Interviewer: What is the starting design, and how does it sit on its target? The design is a nanobody, numbered sequentially along its chain, and the target is a 4Fe-4S dicluster domain-containing protein from a Thorarchaeota archaeon.

Target: MPKKAKRIIVDTKLCKGCHICISVCPYGVLRKDDEVDNRGFFLPIVYDLEACKVCRLCEMECPDFAICVVE

Starting nanobody: QVQLAETGGGLVQPGGARTLSCAASESLFNLKKVGWYRQAPGKPRELVAEIRRDGTINYGDSLKGRFTISRDNAANTVNLQMNNLAPEDTALYYCNALLNEDYTLYLYWGQGTQVTVSS

Modelled complex:
Amino acid sequence: MPKKAKRIIVDTKLCKGCHICISVCPYGVLRKDDEVDNRGFFLPIVYDLEACKVCRLCEMECPDFAICVVE
Amino acid sequence: QVQLAETGGGLVQPGGARTLSCAASESLFNLKKVGWYRQAPGKPRELVAEIRRDGTINYGDSLKGRFTISRDNAANTVNLQMNNLAPEDTALYYCNALLNEDYTLYLYWGQGTQVTVSS
Repeated sequence: MPKKAKRIIVDTKLCKGCHICISVCPYGVLRKDDEVDNRGFFLPIVYDLEACKVCRLCEMECPDFAICVVE
Repeated sequence: QVQLAETGGGLVQPGGARTLSCAASESLFNLKKVGWYRQAPGKPRELVAEIRRDGTINYGDSLKGRFTISRDNAANTVNLQMNNLAPEDTALYYCNALLNEDYTLYLYWGQGTQVTVSS
């Protein structure tokens, strides 16, 4: 009955580390990395995939279309 | 996908010592960092120790230098040496690991091993 995410994909070619996805997630699924990637951005970490309710707010709000939820 | 298996939990007398071990299904060289967290009943999960790929180590603030994390590359384990244990150290201890998997950073958790320090 509750939807379950199999994974959350962040396309590192598109993501610029704005962290809107972290802000909009009400369930604490995502966190900011404390290290920069090879482009100098702090990428989101899938911290607690099991908490995801597949609301897709992170997906809908990403300005770079870099994140999606896979059921 | 990383499976993590914690071992070494159990009952300990106050002042005692114990080593926890976390075996990973991936080479430790592929993991961005590996760490130990703990959660006592009714409390939030807190960092105990973590070690990054480059060898950088961070410890939780409340441990007073009693705990040491180390990496055993030959056994592919990350070990937590706990000394001078007290009842407040009673908790479920979790291993976790951060992996970059197909453009995405994932944090994987083990199922945990219980450490109980009798009062």

Designer: The model finds no convincing way to seat it on the target. All structures and binding outcomes here are computed, with nothing measured in a lab. Each candidate is compared with the parent sequence, the best design up to that point.

Interviewer: Does Tyr106→Asp, in the binder's CDR3 loop, improve binding?

Designer: No, predicted binding declines. Neither version settles into a reliable pose, so contacts cannot explain why.

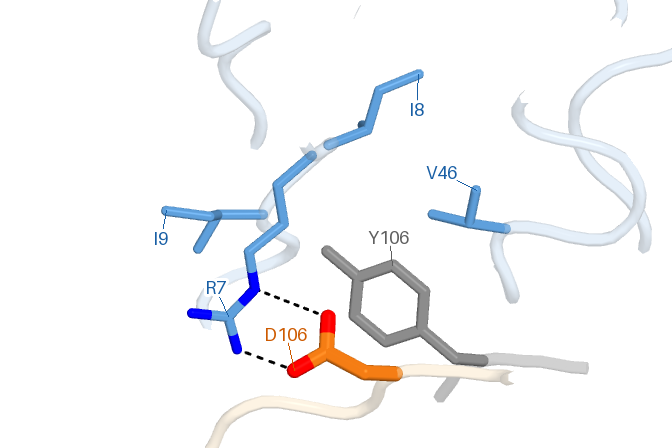
Tyr106→Asp near target Arg7, Ile8, Ile9 and Val46, with the old side chain gray, the new one orange and target residues blue. These views use one predicted model apiece and draw its polar contacts as dashes; the text counts only contacts that most of the models share.

Interviewer: Is Leu107→Met, also in CDR3, at least as good as the parent sequence?

Designer: Yes, it is predicted to surpass it by far, and it becomes the parent sequence. A definite pose appears, with Met107 forming a backbone hydrogen bond to target Val46 and resting against target Tyr47. Leucine has the same backbone, so the gain may come from flexible, unbranched methionine fitting better beside that ring.

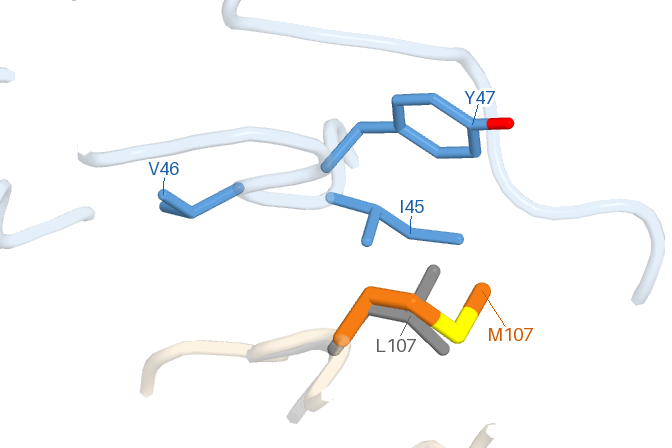
Leu107→Met with target Ile45, Val46 and Tyr47.

Interviewer: Would Asp102→Glu in CDR3 hurt the binder's grip?

Designer: No, predicted binding holds about steady, and the parent sequence stays. Neither acid makes a lasting contact with the target, so the extra length seems to matter little.

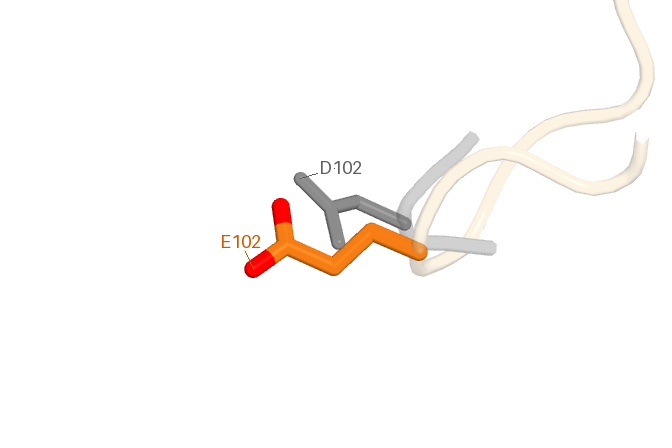
Asp102→Glu, with no target residue close enough to draw.

Interviewer: How does binding shift with Lys32→Glu/Asn100→Arg, in CDR1 and CDR3?

Designer: It shifts sharply downward in the prediction. Lys32 loses its salt bridges to target Asp33 and Glu35, and position 100 has no steady contact before or after. Binder Leu105 also leaves target Asp33, though binder Asp102 gains a salt bridge to target Arg7. Reversing a charge beside two acids is the likely culprit, but this pair cannot separate the mutations.

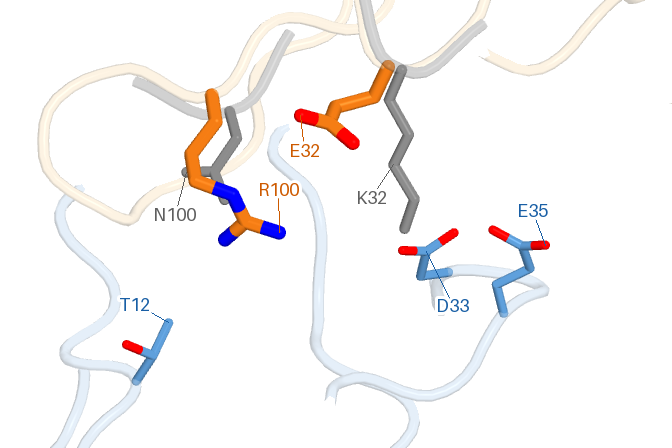
Lys32→Glu/Asn100→Arg with target Thr12, Asp33 and Glu35.

Interviewer: Does Leu105→Phe in CDR3 give better affinity?

Designer: No, predicted affinity is poorer. Leucine lies against target Asp33, Leu43 and Ile45, whereas phenylalanine touches only Ile45 of these. The backbone hydrogen bond to target Val46 survives, but the rigid ring apparently fits this spot less well.

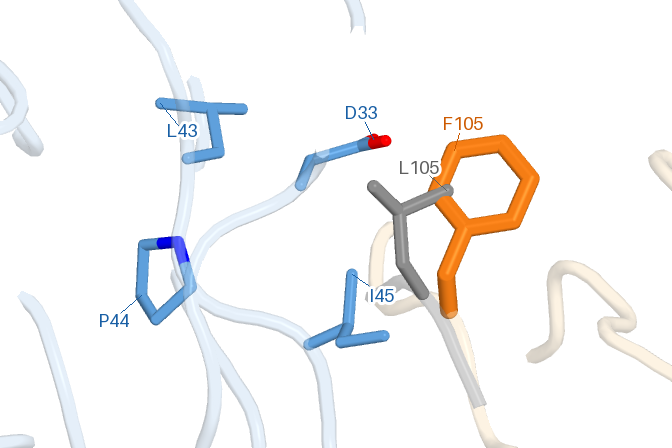
Leu105→Phe with target Asp33, Leu43, Pro44 and Ile45.

Interviewer: Is Lys33→Tyr/Tyr106→Glu, in CDR1 and CDR3, beneficial?

Designer: It is predicted to make little difference, so it isn't kept. Binder position 33 trades a salt bridge to target Asp34 for a hydrogen bond to target Asp33 and packing against Asp33 and Glu35. Position 106 trades a hydrogen bond to the target's Ile8 backbone for a salt bridge to Arg7. Elsewhere, binder Tyr37 meets target Tyr47, while binder Lys32 lets go of target Glu35. Gains and losses may cancel.

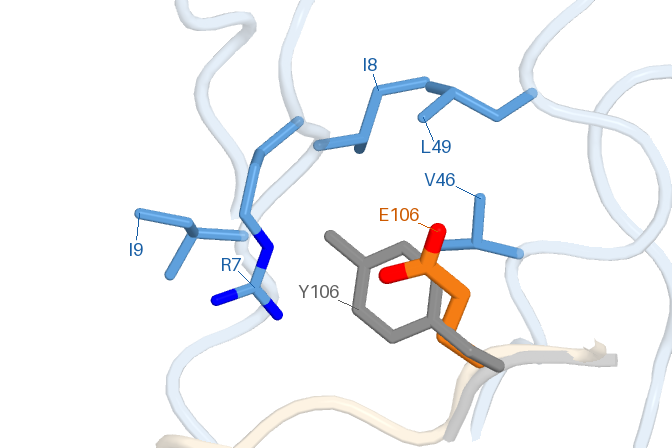
Tyr106→Glu with target Arg7, Ile8, Val46 and Leu49.

Interviewer: Does Tyr106→Glu alone improve binding?

Designer: No, computed binding declines. Glutamate still touches target Val46, but loses the hydrogen bond to Ile8 and this time forms no bridge to Arg7. New polar contacts from binder Lys33, Asp102 and Tyr103 don't make up for it. This suggests Lys33→Tyr compensates in the previous candidate.

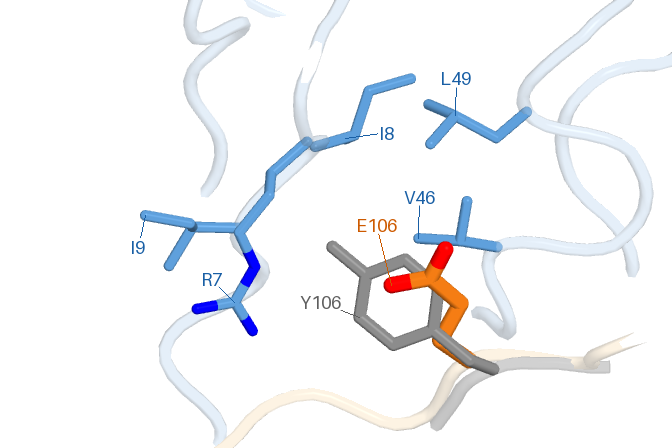
Tyr106→Glu with target Arg7, Ile8, Ile9 and Val46.

Interviewer: Does Lys32→Asn at least match the parent sequence?

Designer: No, it falls far short in the prediction. Neutral asparagine cannot replace lysine's salt bridges to target Asp33 and Glu35, and the model no longer places the binder reliably. This parent sequence appears to depend on a positive charge facing that acidic loop.

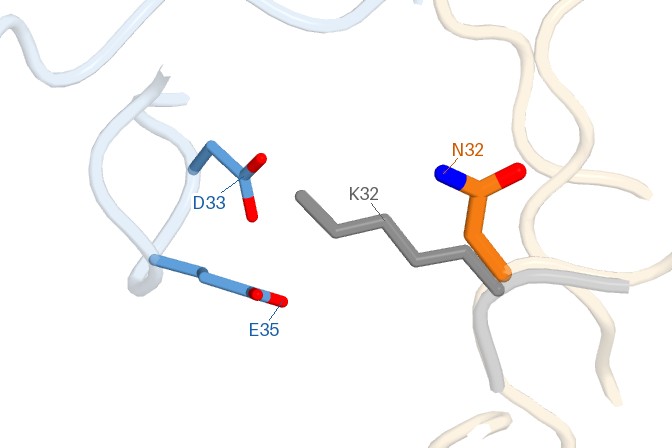
Lys32→Asn with target Asp33 and Glu35.

Interviewer: Would Thr104→Ile in CDR3 weaken the grip?

Designer: Yes, the model expects a large loss. Threonine sits against target Val10 and hydrogen-bonds to its backbone. Isoleucine makes neither contact and leans on target Ile9 instead, while binder Tyr103 picks up target Thr12. Threonine's hydroxyl probably helps hold the loop in position along this strand.

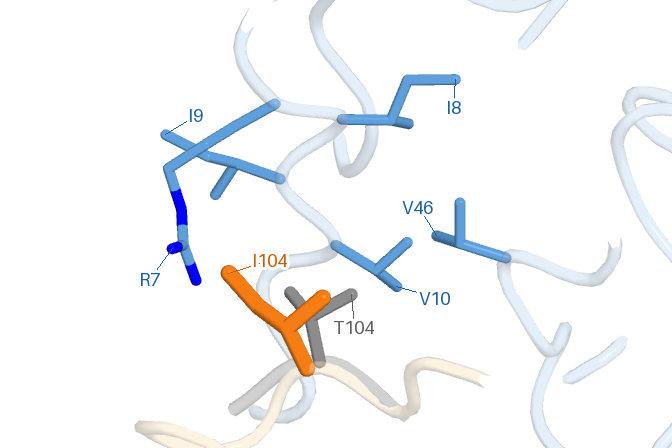
Thr104→Ile with target Ile8, Ile9 and Val10.

Interviewer: Which way does Leu105→Glu move binding?

Designer: Downward, as modelled. The contacts with target Ile45 and Val46 remain, but Leu43 is lost and a negative charge now sits near target Asp33, which probably repels it. Binder Asp102 bridges to target Arg7, as it does in several weaker candidates, so that bridge alone is a poor sign of progress.

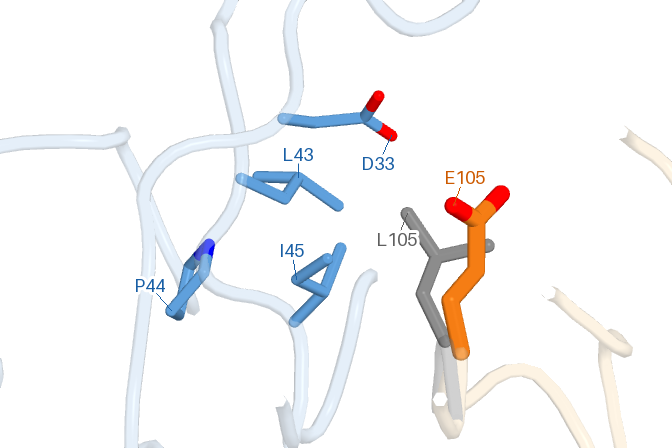
Leu105→Glu with target Asp33, Leu43 and Ile45.

Interviewer: Is affinity better with Tyr106→Gln?

Designer: No, computed affinity is poorer, even though binder Met107 adds contact with target Ile45. Like glutamate, glutamine keeps target Val46 and loses the hydrogen bond to Ile8. Since glutamine is neutral, negative charge is unlikely to be the whole problem here.

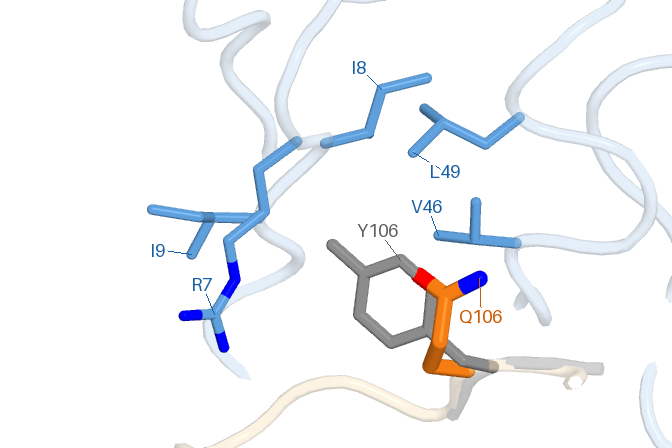
Tyr106→Gln with target Arg7, Ile8, Val46 and Leu49.

Interviewer: Is there any benefit in Leu105→Ala/Tyr106→Gln?

Designer: The predicted effect is negligible, and the parent sequence stays. Alanine keeps target Ile45 and the Val46 backbone bond but gives up Asp33 and Leu43, while glutamine behaves as before. Binder Tyr103 now reaches target Ile9, and binder Thr104 hydrogen-bonds to the target's Ile8 backbone. Alanine seems to offset glutamine's cost, perhaps by letting the loop resettle, so leucine's wider packing is not essential.

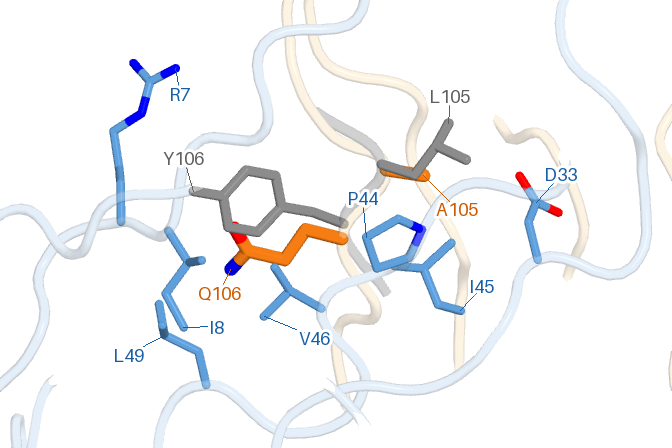
Leu105→Ala/Tyr106→Gln with target Ile8, Asp33, Ile45 and Val46.

Interviewer: Does Leu98→Glu, near the start of CDR3, improve binding?

Designer: No, predicted binding drops steeply. Leucine rests on target Ile45, and with glutamate no dependable pose remains. An acid is probably a poor neighbor for that hydrophobic side chain, especially with target Asp33 nearby.

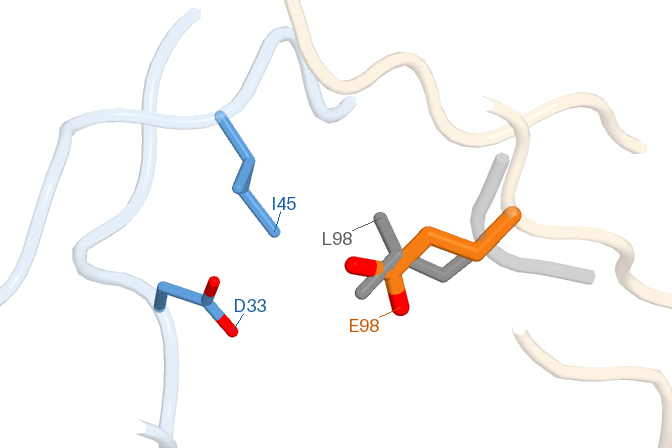
Leu98→Glu with target Asp33 and Ile45.

Interviewer: Does Leu105→Lys/Tyr106→Val reach the level of the parent sequence?

Designer: Yes, it is predicted to surpass it, and both mutations are carried forward. Lysine's hydrocarbon stem preserves packing on target Asp33 and Ile45, though not Leu43, and its charged tip bridges to Asp33 and Glu35. The backbone bond to target Val46 stays. Valine, which suits extended strands, touches Val46 without tyrosine's hydrogen bond to Ile8. Binder Lys32 loses both its bridges, as if Lys105 takes over its job, and binder Leu98 leaves target Ile45. The credit belongs to the pair for now.

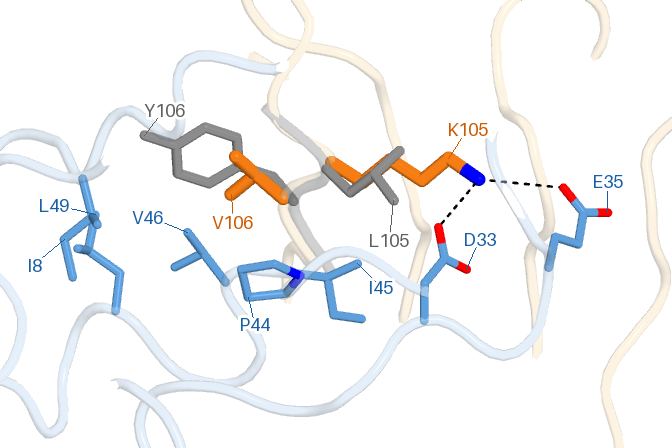
Leu105→Lys/Tyr106→Val with target Asp33, Glu35, Ile45 and Val46.

Interviewer: Would Glu50→Asn/Lys105→Glu, in CDR2 and CDR3, hurt the grip?

Designer: Yes, severely by the prediction, and the pose becomes uncertain. Asn50 removes a negative charge near target Asp34, which might be expected to help, but Glu105 puts an acid where lysine pairs with two target acids. That reversal is the likelier cause, although Asn50's own effect is unknown.

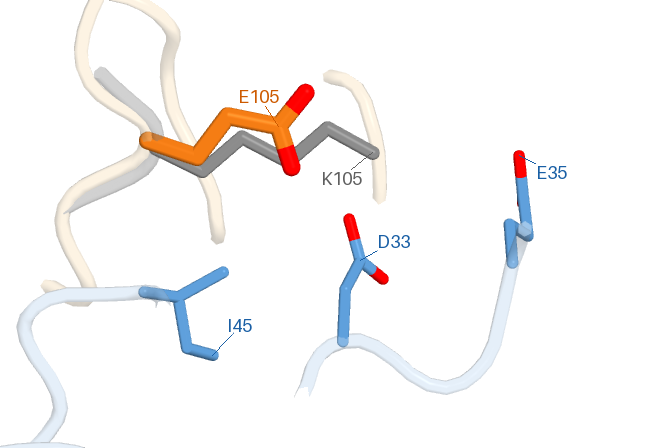
Lys105→Glu with target Asp33, Glu35 and Ile45.

Interviewer: What does Lys105→Val do to binding?

Designer: Predicted binding goes down. Valine retains target Ile45 and the Val46 backbone bond but loses Asp33 and Glu35. Binder Lys32 resumes its bridges to them, and binder Tyr103 touches target Ile9, without recovering the loss. With Val106 unchanged, this indicates that Lys105 itself contributes.

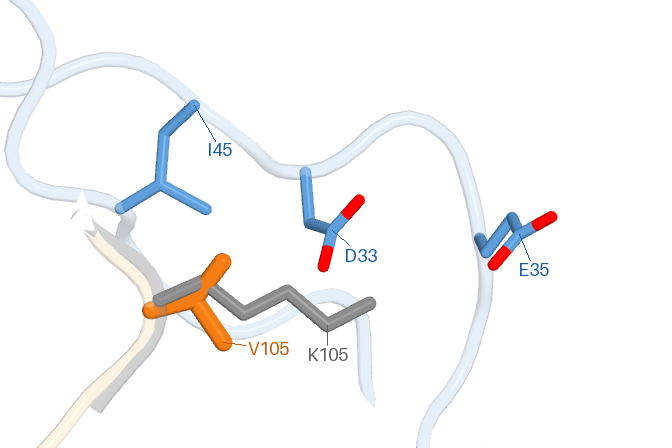
Lys105→Val with target Asp33, Glu35 and Ile45.

Interviewer: Does Tyr103→Gly in CDR3 give better affinity?

Designer: Yes, predicted affinity is better, and this becomes the parent sequence. Tyrosine lies against target Thr12, whereas glycine only grazes Val10 and Thr12, so the contacts don't explain the gain. Glycine may let the loop turn more easily.

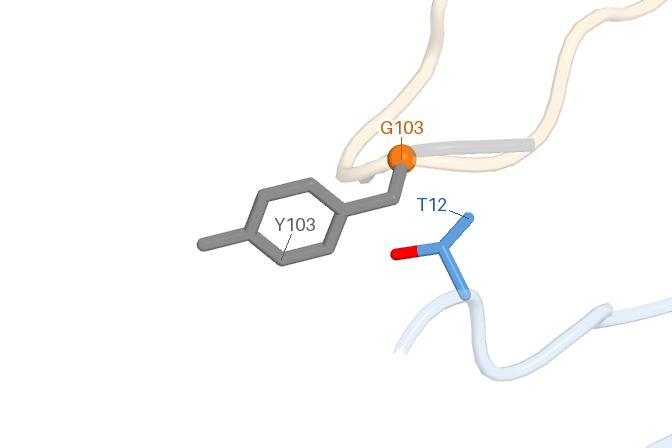
Tyr103→Gly with target Thr12.

Interviewer: Is Thr104→Trp beneficial?

Designer: No, it is predicted to be highly detrimental. Tryptophan spreads over target Arg7, Ile8, Ile9 and Leu49, but loses threonine's hold on Val10. Binder Lys105 also loses its packing on target Asp33 and its bridge to Glu35. A backbone bond from binder Gly103 to target Val10 and renewed bridges from binder Lys32 don't compensate. As with isoleucine, hydrophobic bulk seems a poor substitute for the hydroxyl.

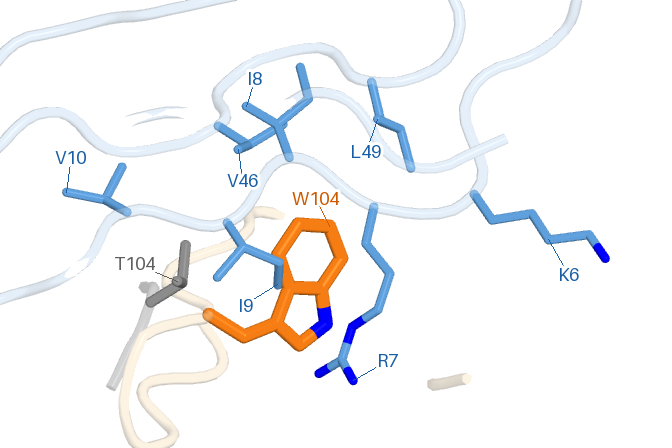
Thr104→Trp with target Arg7, Ile8, Ile9, Val10 and Leu49.

Interviewer: Which design comes out best overall?

Designer: The one carrying Tyr103→Gly/Leu105→Lys/Tyr106→Val/Leu107→Met. It is predicted to bind far better than the starting design, with a well-defined interface.

Final nanobody: QVQLAETGGGLVQPGGARTLSCAASESLFNLKKVGWYRQAPGKPRELVAEIRRDGTINYGDSLKGRFTISRDNAANTVNLQMNNLAPEDTALYYCNALLNEDGTKVMYWGQGTQVTVSS

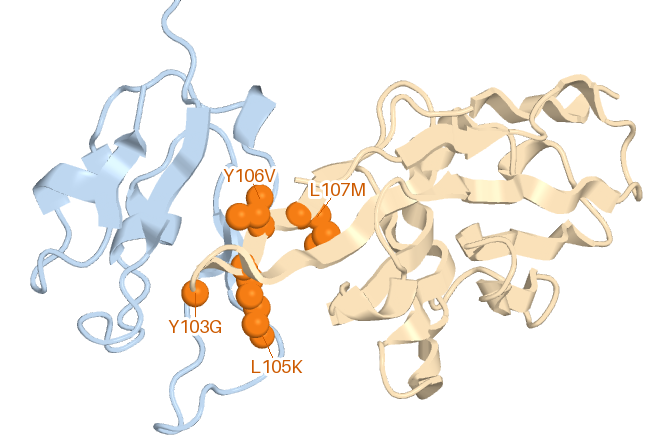
The final complex, with the target pale blue, the binder pale orange and side chains that differ from the start as orange spheres.

Interviewer: What does this target want from a binder?

Designer: The predictions favor a CDR3 that runs along the target's strand at Ile45 and Val46, with backbone hydrogen bonds from binder positions 105 and 107 to Val46. Binder Val106 rests on that same residue, while Met107 and framework Trp109 lie against target Tyr47, with Trp109 also bonding to its backbone. Position 104 favors a small hydroxyl-bearing side chain, threonine, to hold target Val10, and glycine does better than tyrosine just before it.

The target's acidic loop, Asp33 to Glu35, favors positive partners. Binder Lys105 pairs with Asp33 and Glu35, binder Lys33 with Asp34, and binder Arg52 with Asp34 and Glu35. Binder Lys32 matters at least until Lys105 is present.

The predictions argue against acids at binder positions 98 and 105, phenylalanine at 105, a lone change to an acid or glutamine at 106, and hydrophobic replacements for Thr104, even ones that touch more of the target.